The target is a TfoX N-terminal domain-containing protein from Actinomycetes.

Target sequence: MPYDEQLAERVRAALAGRTVREVRMFGGLSFMVDERLTVAADSHGRLMLKIDPSRFDELVARPGAAQGEMRGRSMGPGWLVVDGTGTDSEDDLGRWVGEALAHRDSEG

Starting minibinder sequence: MSEEELRRLLKRVVRRMVRRDGKGLGEKALDIVGLIFYAIEKAESPEEAYNDLSLVKMFVREQYPPGDPAGELLIRIIEEAKRIIREFLASQ

Predicted starting complex, target first:
């Protein structure tokens, strides 16, 4: 499996009730919420998420969070990656998914 | 056409467009050209290559304002690659 299936299942559960299309991208599984890329489960057990860029400095300081990158290149302040220490509990995962959903919902 | 032939065609087309229109591209834009080649080379299927290129396009749109010549060129390159993949998939 090119992406972390257990993380994908947890994300799927956290997105229950939303209109979601799952798409394989860069070896991971991306979750298109209302046809907009919102979160992804990568091949290394990390959660990638689209966030409000103005919140980057606050969010990147949280445990397990780092600048989202594509092949080692920064994707800018609208993208965050969170490793397993930052998504360890269902509460922590839910809060991260919630950040991405709040961002997408605020964009209309 | 085979998937191997598709990959070779895509790389040839991207190289040609960069060579023809890419004079003066800065380091940031050239890094993104590298991502385009990476998407073509490393995707496990034409569908994945198409999806990977769509993500790179989203990244370009975040990095460049509308009308920026470098950003517009990168988008044109990505869209041409995606068009070729779409035609390949339609022919299967």
């Amino acid at each position: 499996m090119p992406y972390d299936e257990q993380l994908a299942e947890r994300v799927r559960a956290a997105l229950a009730g939303r209109t979601v299309r799952e798409v394989r991208m860069f070896g991971g599984l991306s979750f298109m919420v209302d046809e907009r890329l919102t979160v992804a489960a990568d091949s290394h057990g990390r959660l990638m998420l689209k966030i409000d860029p103005s919140r980057f400095d606050e969010l990147v300081a949280r445990p397990g969070a780092a600048q989202g990158e594509m092949r080692g290149r920064s994707m800018g302040p609208g993208w965050l990656v969170v490793d397993g220490t930052g998504t360890d509990s269902e509460d922590d995962l839910g809060r991260w998914v919630g950040e991405a959903l709040a961002h997408r919902d605020s964009e209309g | 056409m085979s998937e191997e032939e598709l990959r070779r065609l895509l790389k040839r087309v991207v190289r040609r467009m960069v060579r023809r229109d890419g004079k003066g591209l800065g380091e940031k834009a050239l890094d993104i050209v590298g991502l385009i080649f990476y998407a073509i080379e490393k995707a496990e299927s034409p569908e994945e290559a198409y999806n990977d290129l769509s993500l790179v396009k989203m990244f370009v749109r975040e990095q460049y304002p509308p009308g920026d010549p470098a950003g517009e060129l990168l988008i044109r390159i990505i869209e041409e690659a995606k068009r070729i993949i779409r035609e390949f998939l339609a022919s299967q």

All structures and binding outcomes here are computer predictions, not measurements.

What does alanine in place of Leu55, on the binder's third helix, do? It is expected to hurt. Leucine rests against the target's Met25, Phe26 and Met70, and a lone methyl group probably cannot fill that hydrophobic space, though the variant has no reliable pose. The starting design remains the baseline, on which each trial builds until a substitution improves it.

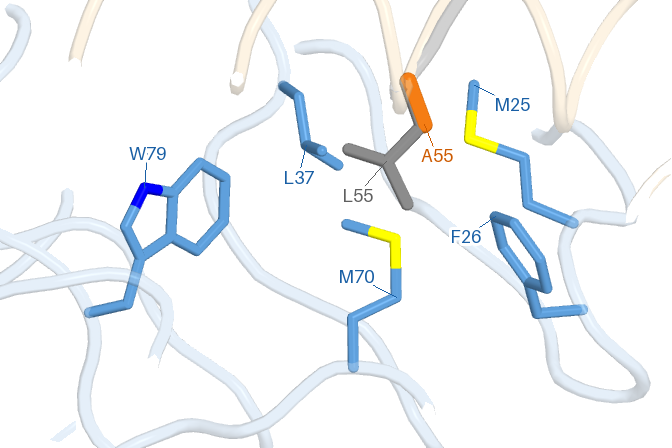
Alanine (orange) in place of Leu55 (gray), overlaid on the baseline pose near target Met25, Phe26 and Met70 (blue). Dashes in these pictures mark polar contacts in a single prediction; some don't hold up in repeat predictions, and the text doesn't count them.

How does serine in place of Glu62, farther along that helix, fare? The modelled interaction gets weaker. Glutamate forms a salt bridge with target Lys50 and both touches and hydrogen-bonds to target Trp79. The variant cannot be placed with confidence, but serine is uncharged and likely too short to stand in.

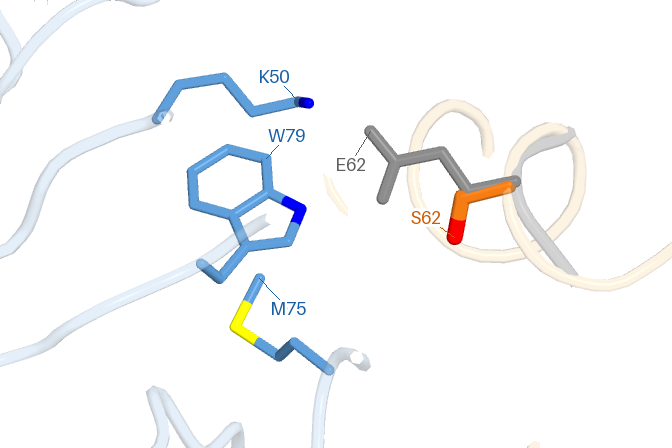
Serine in place of Glu62, overlaid on the baseline pose near target Lys50 and Trp79.

What about methionine in place of Asn51, also on the third helix? This is a poorer predicted binder, with an uncertain pose. Asparagine lies against target Val23 and Met25 while hydrogen-bonding to the backbone of Arg24 between them. Methionine has no amide to supply that bond.

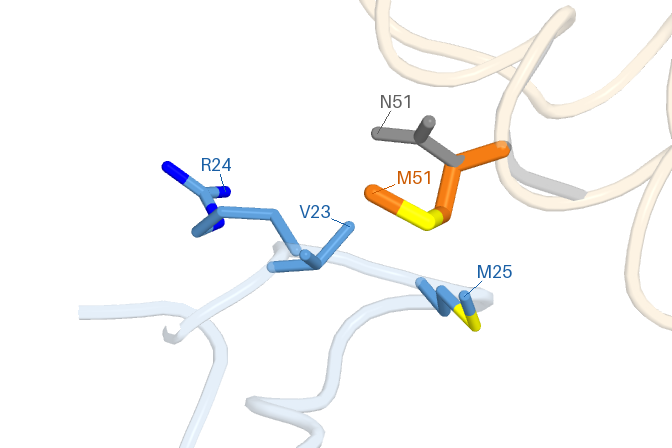
Methionine in place of Asn51, overlaid on the baseline pose near target Val23, Arg24 and Met25.

And valine in place of Asn51? The modelled interface deteriorates, again without a dependable pose. Both a long and a compact hydrophobic residue fall short, suggesting that asparagine's bond to the target backbone matters more than added greasy surface.

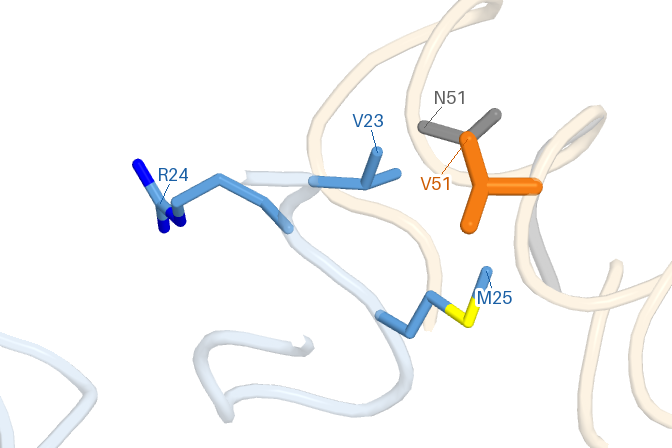
Valine in place of Asn51, overlaid on the baseline pose near target Val23, Arg24 and Met25.

What follows from isoleucine in place of Leu35, on the second helix? The modelled interface improves, and this becomes the baseline. Both isomers contact target Met70 and Arg71, but binder Lys28 now also meets target Arg73. Branching nearer the backbone may adjust how the helix sits, although the contacts do not establish that.

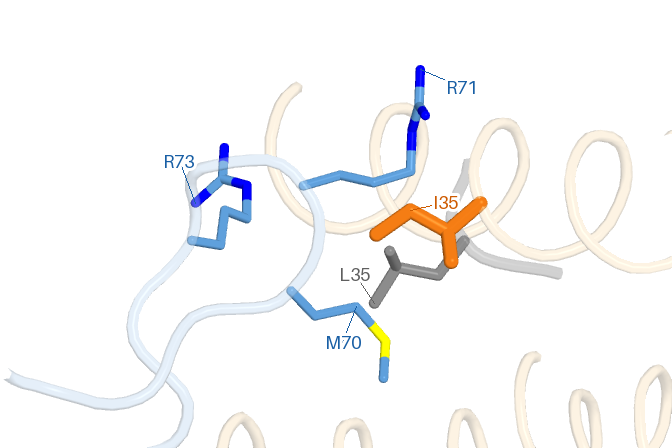
Isoleucine in place of Leu35, with target Met70, Arg71 and Arg73.

How does asparagine in place of Asp52, on the third helix, compare? It is expected to help, and is carried forward. Like aspartate, it touches target Phe26 and hydrogen-bonds to its backbone, and it adds contact with target Met25. Binder Glu48 gains a bond to the same backbone, while binder Glu44 loses its salt bridge to target Arg24. A neutral amide may be easier to bury beside these nonpolar side chains.

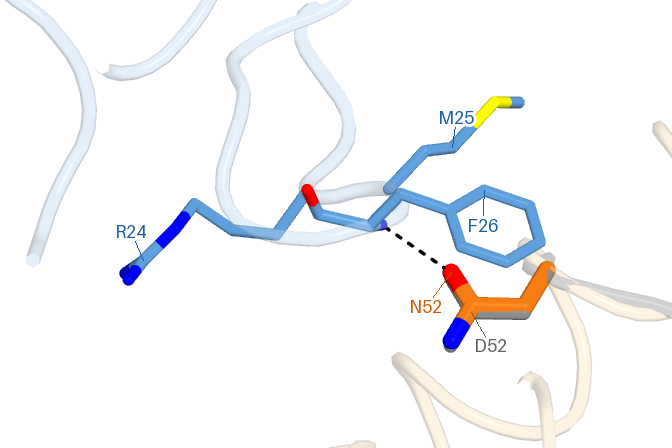
Asparagine in place of Asp52, with target Arg24, Met25 and Phe26.

What happens with arginine in place of Lys28, on the second helix? The modelled interaction weakens. Lysine leans on target Arg73, whereas arginine finds no lasting partner. The charge is unchanged, so side-chain shape is the likelier cause.

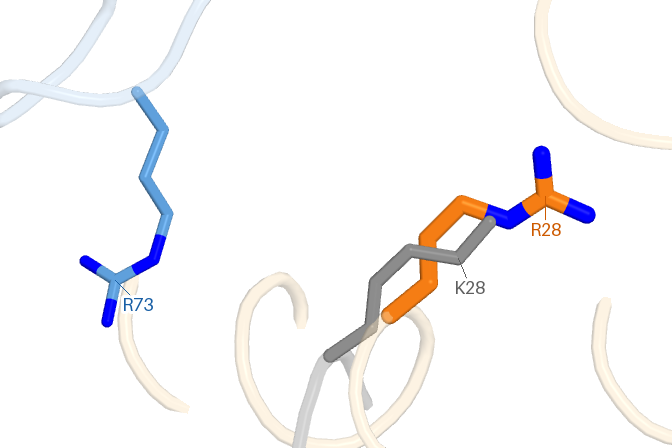
Arginine in place of Lys28, with target Arg73.

How does valine in place of Leu55 perform? It makes a poorer predicted binder. Valine retains target Met25 and Phe26 but misses Met70, and a new contact between binder Phe59 and target Ser74 does not compensate. Together with the alanine trial, this suggests that the position needs leucine's reach.

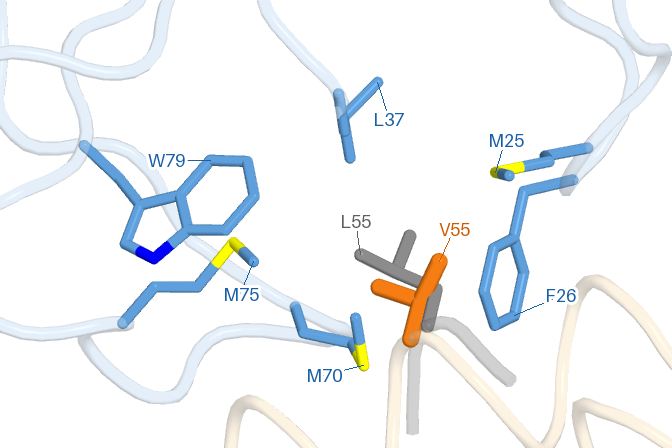
Valine in place of Leu55, with target Met25, Phe26 and Met70.

What comes of phenylalanine in place of Ala39, on the second helix? The modelled interface deteriorates sharply. Alanine already touches target Phe26, so a bulky ring probably has no room, though there is no trustworthy pose to confirm a clash.

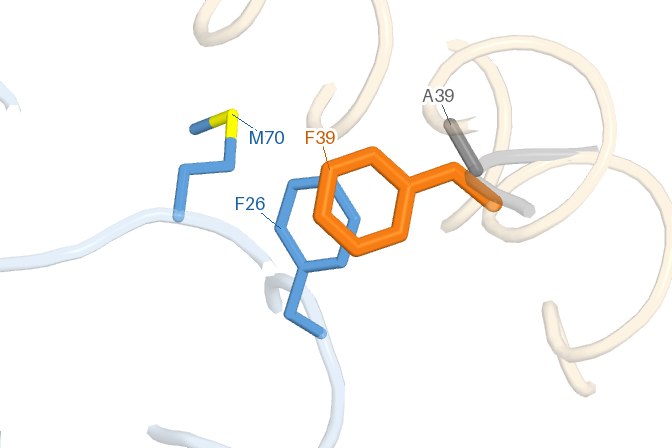
Phenylalanine in place of Ala39, overlaid on the baseline pose near target Phe26 and Met70.

What does aspartate in place of Ser45, in the loop between the second and third helices, do? The modelled interaction gets much stronger, and the substitution joins the baseline. Serine has no consistent target contact, but aspartate forms a salt bridge with target Arg24, and binder Glu48 gains one too. Arginine's broad, positive tip can engage two carboxylates, which plausibly secures this edge of the interface.

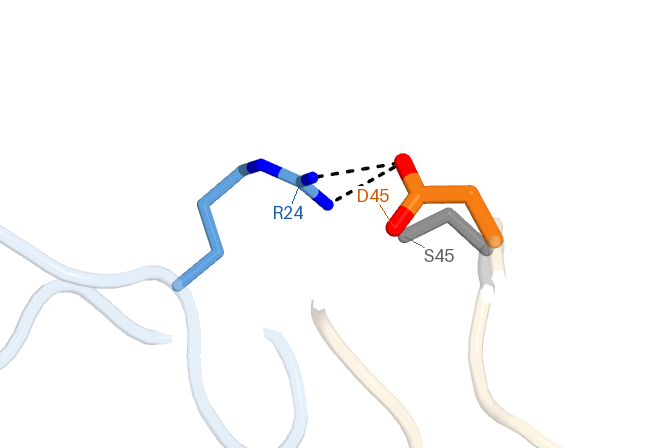
Aspartate in place of Ser45, with target Arg24.

How does lysine in place of Glu48, early in the third helix, fare? It is expected to hurt badly. Glutamate lies along target Arg24, pairs with its charge, and hydrogen-bonds to the target backbone at Phe26 and Gly27. No reliable pose emerges, but lysine cannot accept those bonds and would likely repel the arginine.

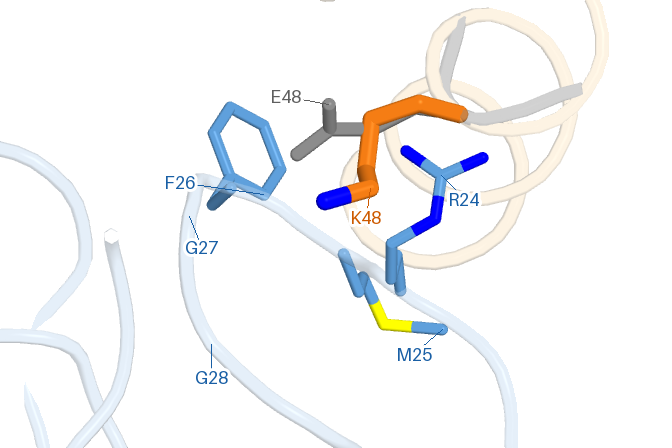
Lysine in place of Glu48, overlaid on the baseline pose near target Arg24, Phe26 and Gly27.

What about aspartate in place of Glu48? This is a far poorer predicted binder. Glutamate's salt bridge and backbone bonds give way to glancing contact with target Arg24, Met25 and Phe26. The same charge on a chain one carbon shorter apparently cannot reach its partners.

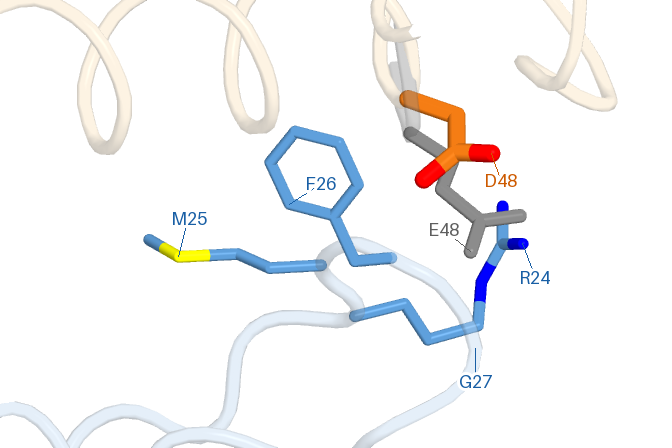
Aspartate in place of Glu48, with target Arg24, Met25 and Phe26.

What is the effect of tyrosine in place of Phe59, on the third helix? The modelled interaction gets weaker. Phenylalanine sits against target Met70, Arg73 and Met75, while tyrosine gives up Met70 and hydrogen-bonds to the backbone of target Ser74. Binder Gln63 loses its own bond to that backbone, and binder Lys28 parts from target Arg73. The hydroxyl seems merely to replace an existing bond at a cost in packing.

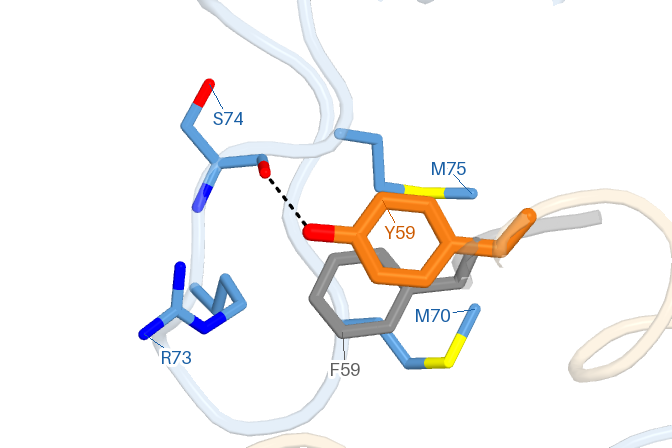
Tyrosine in place of Phe59, with target Met70, Arg73, Ser74 and Met75.

How does lysine in place of Asn52 compare? The modelled interface deteriorates greatly, leaving the pose in doubt. Asparagine fits against target Phe26 and bonds to its backbone. Since it outranks both aspartate and lysine, the site appears to prefer a compact, uncharged polar group.

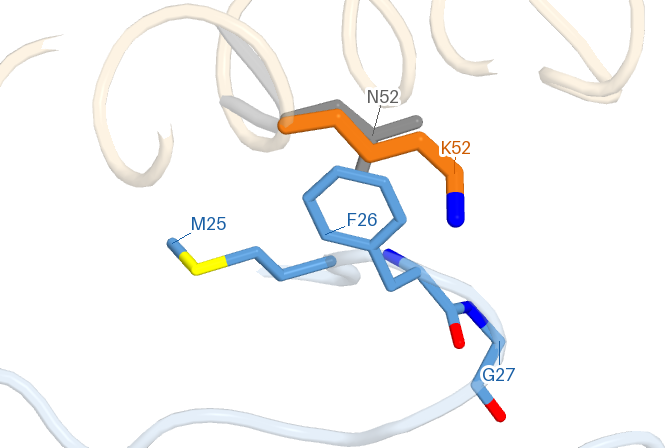
Lysine in place of Asn52, overlaid on the baseline pose near target Met25, Phe26 and Gly27.

What happens with tryptophan in place of Glu48? The modelled interaction becomes far weaker. The ring touches target Pro2 and Arg24 but makes neither the salt bridge nor the backbone bonds. Extra surface seems a poor exchange for those polar links.

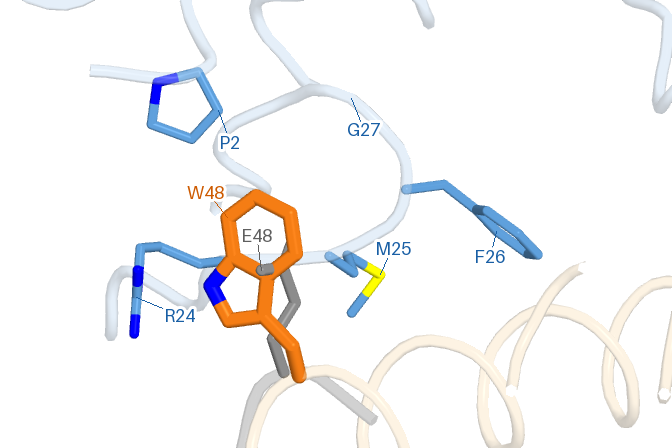
Tryptophan in place of Glu48, with target Pro2, Arg24, Phe26 and Gly27.

And threonine in place of Glu48? The substitution is expected to hurt severely. Threonine only grazes target Arg24 and Met25. Its hydroxyl can form hydrogen bonds, but it is uncharged and probably lies too far from the backbone that glutamate reaches.

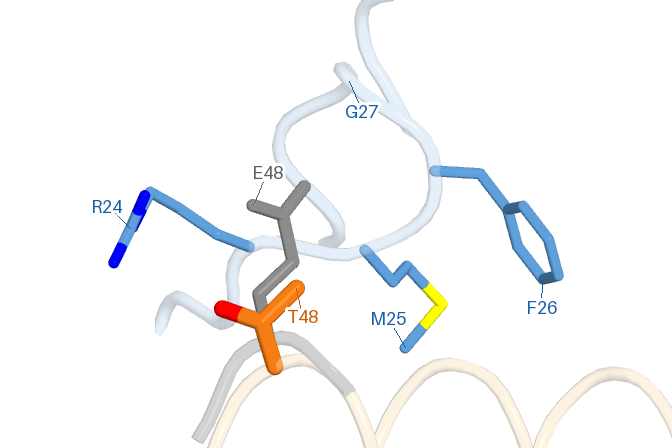
Threonine in place of Glu48, with target Arg24, Met25, Phe26 and Gly27.

What does arginine in place of Glu48 do? It yields a much poorer predicted binder. Arginine still touches target Arg24, but sets positive charge beside positive charge. Glutamate's backbone bonds vanish, and binder Asp45 loses its salt bridge too, so the repulsion may unsettle neighboring contacts.

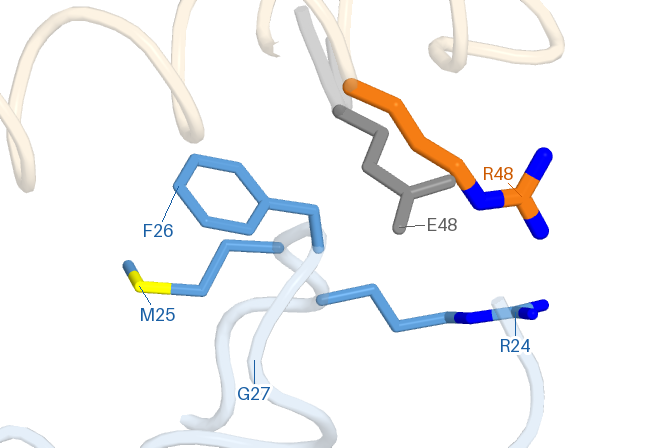
Arginine in place of Glu48, with target Arg24, Phe26 and Gly27.

The best design in the series carries isoleucine in place of Leu35, asparagine in place of Asp52 and aspartate in place of Ser45. It is a far better predicted binder than the start, and its interface is modelled with confidence.

Final sequence: MSEEELRRLLKRVVRRMVRRDGKGLGEKALDIVGIIFYAIEKAEDPEEAYNNLSLVKMFVREQYPPGDPAGELLIRIIEEAKRIIREFLASQ

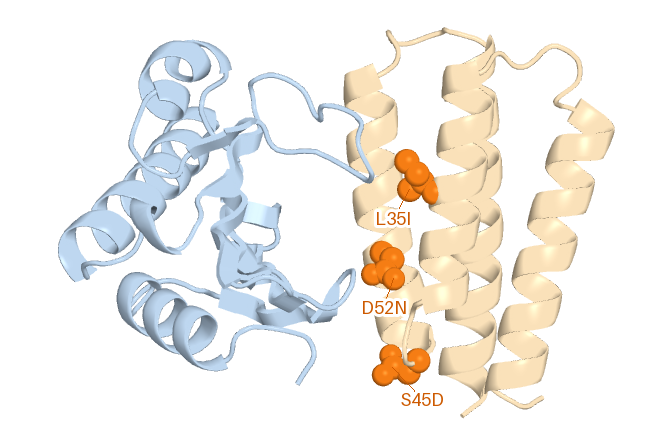
The final complex, with the target pale blue, the binder pale orange, and binder Ile35, Asp45 and Asn52 as orange spheres.

Against this target, the predictions favor a precise polar grip on the stretch from Arg24 to Gly27. On the binder, that means acidic Asp45 and Glu48 facing the arginine, with glutamate's full length to reach the backbone, and neutral amides at positions 51 and 52.

Around the target's Met25, Phe26, Met70 and Met75, they favor closely fitted hydrophobic binder residues: isoleucine at 35, small alanine at 39, leucine at 55 and phenylalanine at 59. Binder Lys28 and Glu62 are also preferred to the alternatives tried, although Glu62 contacts only target Met75 in the final model. They disfavor positive charge at binder positions 48 or 52, hydrophobic replacements at 51, bulk at 39, a shorter chain at 48 or 55, and an added hydroxyl at 59.